Client: The site I have in mind centres on a methionine in a strand of a ricin B lectin domain-containing protein from Kineosporia. How should a 70-residue minibinder meet it?

The target: MFTARLSRRSKVATAVLGVPAVAAGMWLSAGTAQATSQAEPISGKPVLIKAGTFQGKDRIVSIGGDGKVDLKRSKPTKSNGLSSEGTTMVLKKVGKKNPMYQIMSSNDSHEIDAYCVQQKKNGSLNIAVCDKKKANQLFDFAHSGAEFSIEGKYGYVQAAKRSLRLYDDNKDSMTYFSVTKVK

The starting binder: SFEEIEALLDDDDREMFRELEEYFGSSGNSDDLYILVAAFENADDEEDIIAFLKMLYRRAQRNRRRRRQQ

Here is the predicted structure of the unmutated complex.
């Protein structure tokens, strides 16, 4: 004769109390706060903007000596303060509700004017004196996980090998960019 | 003015612009408004204005979807 009184001896208590890891819960909260920063790129600080790799080497958004913006640098440049040329950028936030960004060169420190990436109607990118009222200097950084698509007035910023161009539509292979602080 | 701009737009683009005006005009931040104004300050022609407005519109619609999903 078997009785149903032999219920469960599962007095298994998940011993929740006395867990020093509860203090690690504050660490989880900090991680959650970091999730809000993933919706927007790092702004106001020196960054590198990278478009993944090509032939095993990084592609860093960079300004050449001719003022063209491309991906020809695979390593960060040293700032010498003498020109806009180089890989170091600062994203300047414009707006609060619907923020857009200027991509400012942070490779010079002695120029009277600041220089920003400017979009041209033919799809190329160059530099010009920063002006937040110029639509062709405003970019939308839309997050995709830890990376961003970059959209301008004349289309999406896309990599083709070691060049950058604006394409009017979202073609088969969208380029995503990482934005990381310069150490 | 915004009224002059609306006169230049066809029906679909005019509706788009009115939505953008409400979206940016309801902000308490002058830089948000300057984003909309930027469409007109360095434009080469009407096509150039429309290009930026369409980009802003796609962006605003994406942001509205995100807020509704909160």
């Amino acid at each position: 004769m078997f009785t149903a009184r032999l219920s469960r001896r599962s007095k298994v208590a998940t011993a929740v109390l006395g867990v020093p890891a509860v203090a690690a819960g504050m660490w989880l909260s900090a991680g959650t706060a970091q999730a809000t920063s993933q919706a927007e790129p790092i702004s106001g600080k020196p960054v590198l903007i990278k478009a993944g790799t090509f032939q095993g080497k990084d592609r860093i958004v960079s300004i050449g000596g001719d003022g063209k913006v491309d991906l020809k640098r695979s390593k960060p440049t040293k700032s010498n303060g003498l020109s806009s040329e180089g890989t170091t950028m600062v994203l300047k936030k414009v707006g609060k509700k619907n923020p857009m960004y200027q991509i400012m060169s942070s490779n010079d420190s002695h120029e009277i004017d600041a220089y920003c990436v400017q979009q041209k109607k033919n799809g190329s990118l160059n530099i010009a004196v920063c002006d937040k009222k110029k639509a062709n200097q405003l970019f939308d950084f839309a997050h995709s996980g830890a990376e961003f698509s970059i959209e301008g007035k004349y289309g999406y910023v896309q990599a083709a090998k070691r060049s950058l161009r604006l394409y009017d539509d979202n073609k088969d292979s969208m380029t995503y960019f990482s934005v990381t602080k310069v150490k | 003015s915004f009224e002059e701009i609306e006169a230049l737009l066809d029906d679909d683009d005019r509706e788009m612009f009115r939505e953008l005006e409400e979206y940016f005009g309801s902000s308490g931040n002058s830089d948000d408004l300057y984003i909309l104004v930027a469409a007109f300050e360095n434009a080469d022609d009407e096509e150039d204005i429309i290009a930026f407005l369409k980009m802003l519109y796609r962006r605003a619609q994406r942001n509205r979807r995100r807020r509704r999903q909160q």

Consultant: That methionine is target M100, and binder helices 3 and 4 initially cover it with I35, F52 and M55. Beside it lie the target's K96–P99 loop and acidic D140 and E151. All structures and binding effects here are inferred by computation, not observed. Each trial is compared with the parent sequence, the best design so far.

Client: How does E19->Q/S27->V/I35->V/R59->F affect the favourability of binding?

Consultant: It is predicted to go down, with no reliable pose. Phenylalanine cannot reproduce binder R59's salt bridge to target D140 or its hydrogen bonds to the N98 and P99 backbone. Valine also shortens I35, which rests on target V94 and M100. Either could matter.

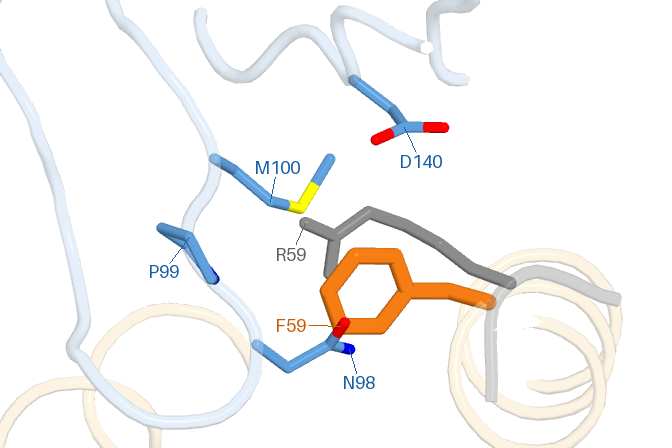
R59->F overlaid on the parent's pose near target N98, P99, M100 and D140, with the old side chain gray, the new orange and target residues blue. These views use one predicted model apiece and draw its polar contacts as dashes; the discussion ignores those that don't recur across predictions.

Client: Does D32->E/A38->L weaken or strengthen the association?

Consultant: It weakens it in the prediction, leaving the placement uncertain. In helix 3, D32 hydrogen-bonds to the backbone of target K96, K97 and N98, while A38 sits against A135. Longer side chains may fit these close contacts poorly.

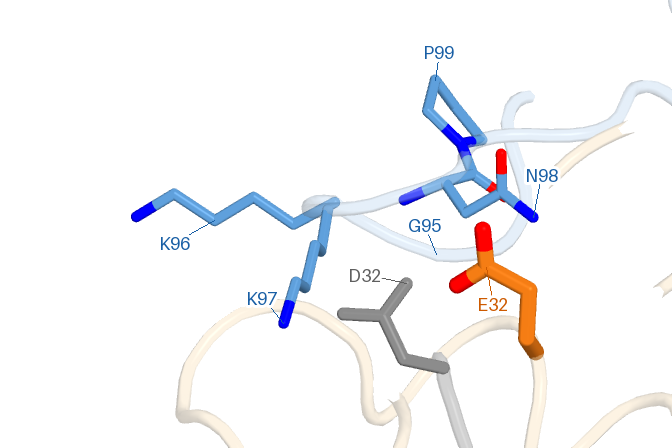
D32->E overlaid on the parent's pose beside target G95 through P99.

Client: Does E46->L/R59->K bind less or more avidly?

Consultant: Far more avidly, by prediction, and the pose shifts. In helix 4, K59 retains the salt bridge to target D140 and the hydrogen bond to P99's backbone, and adds packing on M100. Position 46 makes no lasting contact either way. Slimmer lysine may fit better, though neither swap is isolated. Both carry forward.

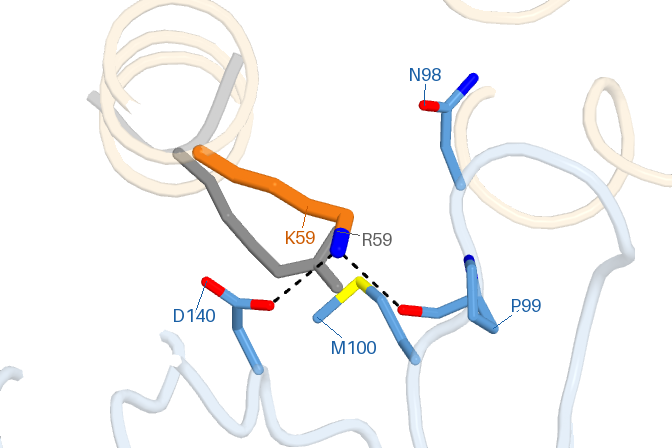
R59->K, with the old binder overlaid on the new pose, near target N98, P99, M100 and D140.

Client: Is F2->Y/L8->F/A43->G/R62->Q a stronger or weaker binder?

Consultant: Much weaker, the prediction says, with no dependable pose. Only R62 among these binder residues holds the target, pairing with D140 and E151 and hydrogen-bonding to Y156. Losing its charge is a plausible cause.

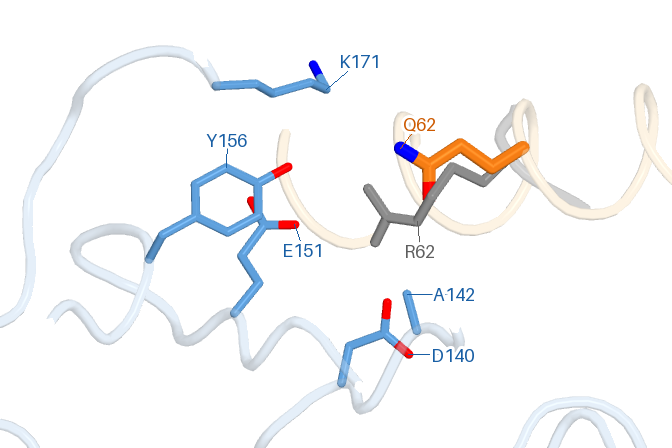
R62->Q overlaid on the parent's pose near target D140, A142, E151 and Y156.

Client: How would a binder carrying D32->Y/D44->E fare?

Consultant: Likely far worse, and its modelled position is unclear. Binder loop residue D44 has no regular partner, but D32 still bonds to the target's K96–N98 backbone. A bulky ring may disrupt that arrangement in this sequence.

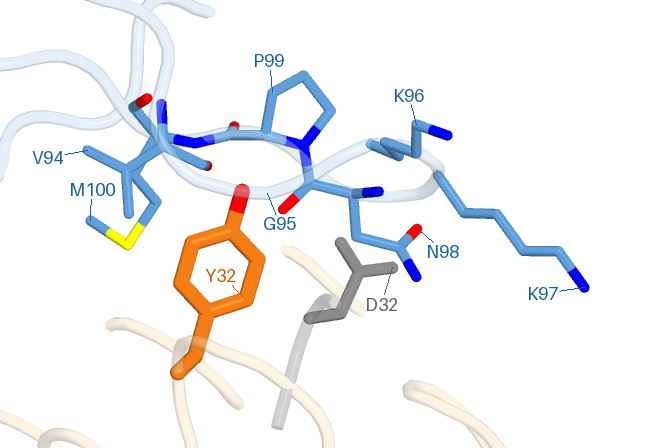
D32->Y overlaid on the parent's pose beside target V94 through M100.

Client: Does S1->G/E6->A/V37->L/N42->A improve or worsen binding?

Consultant: It worsens predicted binding greatly, and the binder moves. Alanine loses N42's packing from helix 3 onto target K134. The other positions stay clear of the target, so contacts explain little of so large a drop.

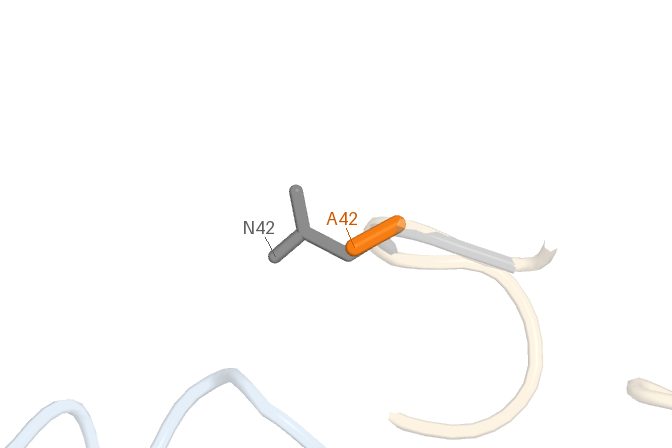
N42->A, with the old binder overlaid on the new pose and no target residue close enough to draw.

Client: What does D32->Y/N63->L do to the favourability of binding?

Consultant: It falls sharply in the prediction, and no convincing pose emerges. N63 in helix 4 only grazes target N98, while D32's bonds to that loop are again at stake. I suspect position 32, but cannot separate the swaps.

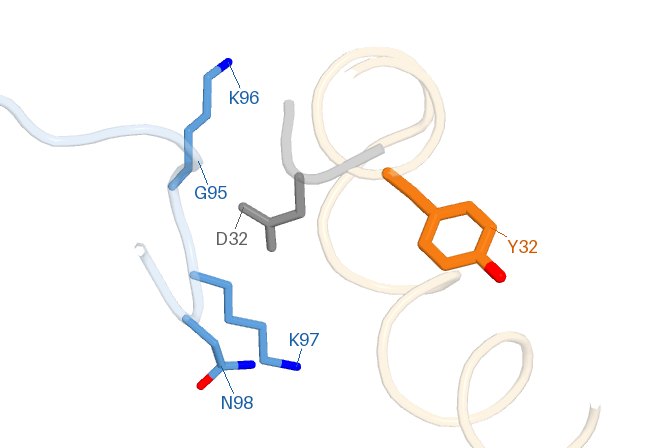
D32->Y beside target G95, K96, K97 and N98.

Client: Does E41->Y/N42->P/I49->R/R58->D strengthen or weaken the association?

Consultant: It is expected to weaken it greatly, with the pose unresolved. Binder R58 pairs with target E151, which aspartate would repel. Proline may also distort helix 3 where N42 meets target K134.

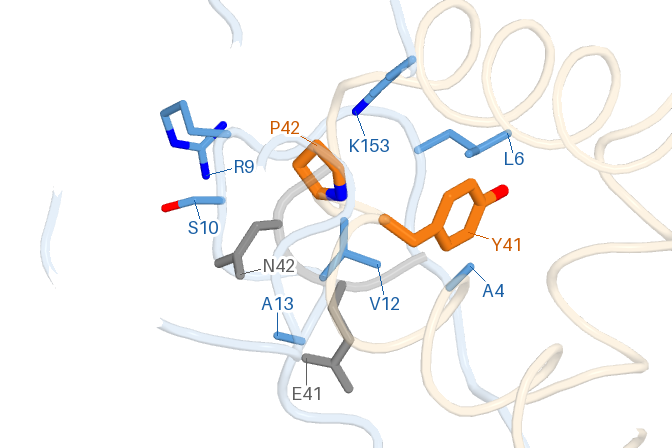
E41->Y/N42->P overlaid on the parent's pose, with target residues including R9, S10 and K153.

Client: Does L56->I bind more or less avidly?

Consultant: Far less avidly, as modelled. L56 in helix 4 packs against target M100, whereas isoleucine only brushes it and the pose shifts. The residues are equal in size, so shape probably matters: isoleucine branches nearer the backbone and suits helices less well.

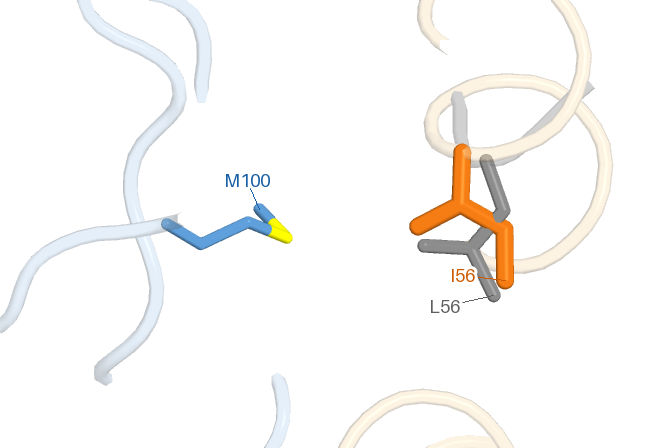
L56->I, with the old binder overlaid on the new pose, beside target M100.

Client: Is L20->A/D32->Y/A43->G/R66->E weaker or stronger?

Consultant: Stronger, by prediction, and all four swaps carry forward. In a shifted pose, Y32 packs on target V94, G95 and M100 and hydrogen-bonds to the V94 and M100 backbone. Binder N29 takes over bonding to the K96 and K97 backbone, while Y23 and F24 leave target N98. Positions 20 and 43 make no lasting contact, and 66 still skims target H143. Since tyrosine fares poorly in the earlier trials, it probably depends on its companions to permit this arrangement.

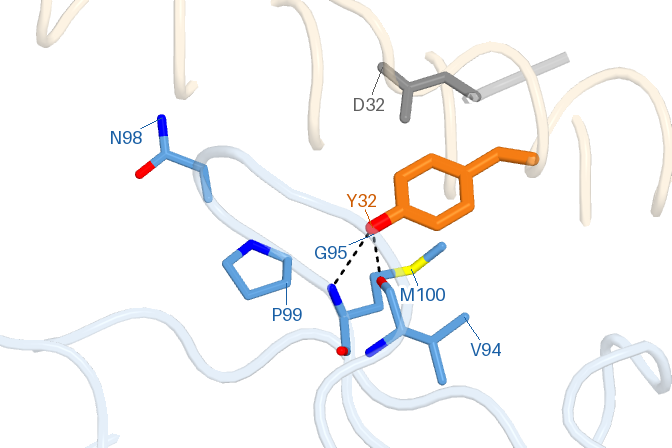
D32->Y, with the old binder overlaid on the new pose, near target V94, G95, N98, P99 and M100.

Client: How would F52->Y/L56->A/K59->R/R62->M fare?

Consultant: Likely much worse, with no trustworthy modelled pose. Binder F52 nestles among target M100, A135, L138 and K153, where a hydroxyl may be unwelcome. Methionine also forfeits R62's salt bridges to D140 and E151. With so much of helix 4 altered, the cause stays open.

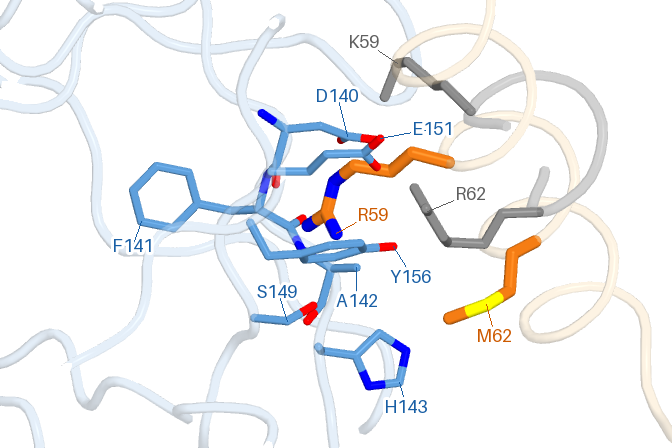
K59->R/R62->M overlaid on the parent's pose near target D140, A142, E151 and Y156.

Client: Does L56->A/R62->L/N63->A/E66->M worsen or improve binding?

Consultant: It worsens it greatly in the prediction, again without a settled pose. Binder R62 loses its charge beside the target's acids, and alanines shrink the side chains facing target M100 and N98. Each trial replacing R62 does badly, though always alongside other swaps.

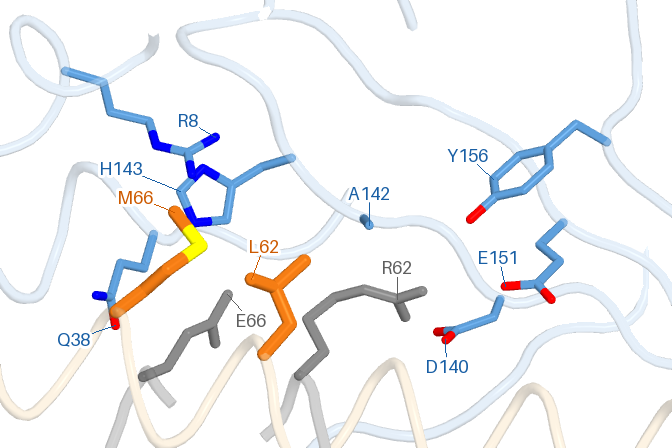
R62->L/E66->M overlaid on the parent's pose near target D140, A142, H143 and E151.

Client: How does the favourability of binding respond to G28->L/Y32->E?

Consultant: It is computed to drop steeply, and the placement becomes doubtful. Glutamate puts a charge where binder Y32's ring covers target V94 and M100. Leucine may also constrain the binder's loop at G28, beside target K96.

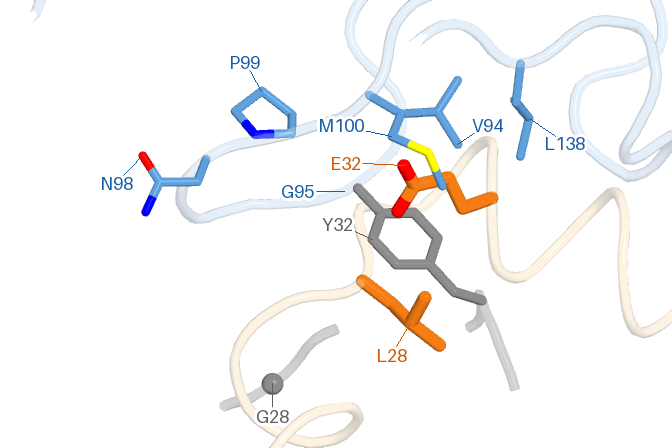
G28->L/Y32->E overlaid on the parent's pose near target V94, G95, M100 and L138.

Client: Does N29->A/Y32->F/I35->L/K59->R weaken or strengthen the association?

Consultant: It weakens it greatly, by prediction. F32 and L35 both reach target L138, and R59 keeps the D140 salt bridge. But A29 and F32 cannot make their predecessors' hydrogen bonds to the target backbone, and binder F52 loses L138. Those losses may outweigh the gains, even with binder D31 now bonding to K96 and K97.

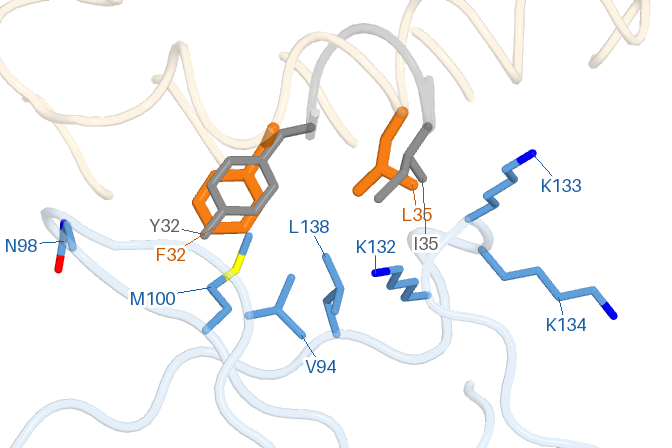
Y32->F/I35->L near target V94, M100, K133, K134 and L138.

Client: Does N63->L alone bind less or more avidly?

Consultant: More avidly, in the prediction, so it is kept. Leucine packs on target N98 as asparagine does. Elsewhere, binder E47 gains a salt bridge to target K121, while R62 loses its bridge to E151. Leucine may steady helix 4, but the contacts offer no clear explanation.

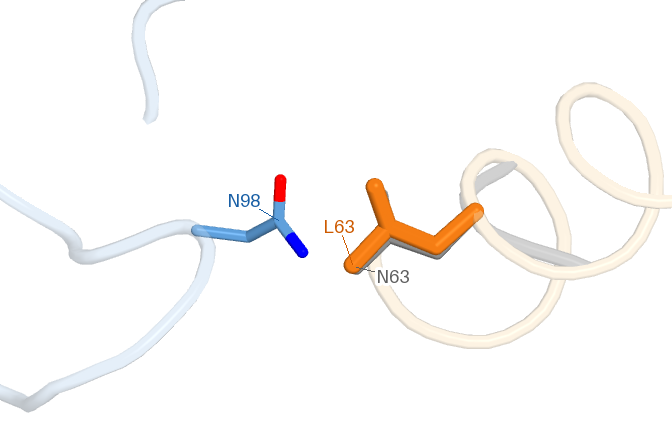
N63->L, with the old binder overlaid on the new pose, beside target N98.

Client: Which design comes out best?

Consultant: That one, carrying L20->A/D32->Y/A43->G/E46->L/R59->K/N63->L/R66->E. It is predicted to bind far better than the start, with a confidently modelled interface.

Its sequence: SFEEIEALLDDDDREMFREAEEYFGSSGNSDYLYILVAAFENGDDLEDIIAFLKMLYRKAQRLRRERRQQ

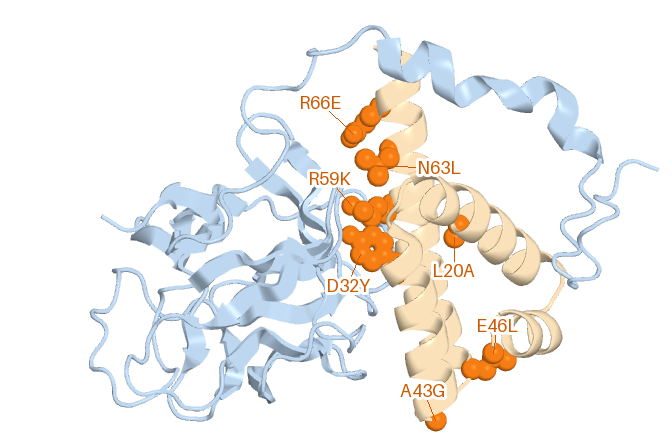
The final complex, with the target pale blue, the binder pale orange and side chains differing from the start as orange spheres.

Client: What does this target want from a binder?

Consultant: The predictions favor hydrophobic cover for target M100 from binder F52, M55 and Y32, with I35 against nearby A135 and leucine rather than isoleucine at 56. They also favor hydrogen bonds to the target's backbone, here from N29 and Y32, although tyrosine helps only in the right setting.

Around that core, they favor complementary charges: binder R58 for target E151, K59 and R62 for D140, and D44, D45 and E47 for K153 and K121. Leucine at 63 suits this final arrangement beside target N98.

They argue against removing the positive charges at 58, 59 and 62, placing glutamate at 32, or trading backbone hydrogen bonds for hydrophobic packing, though these cautions all rest on combined swaps.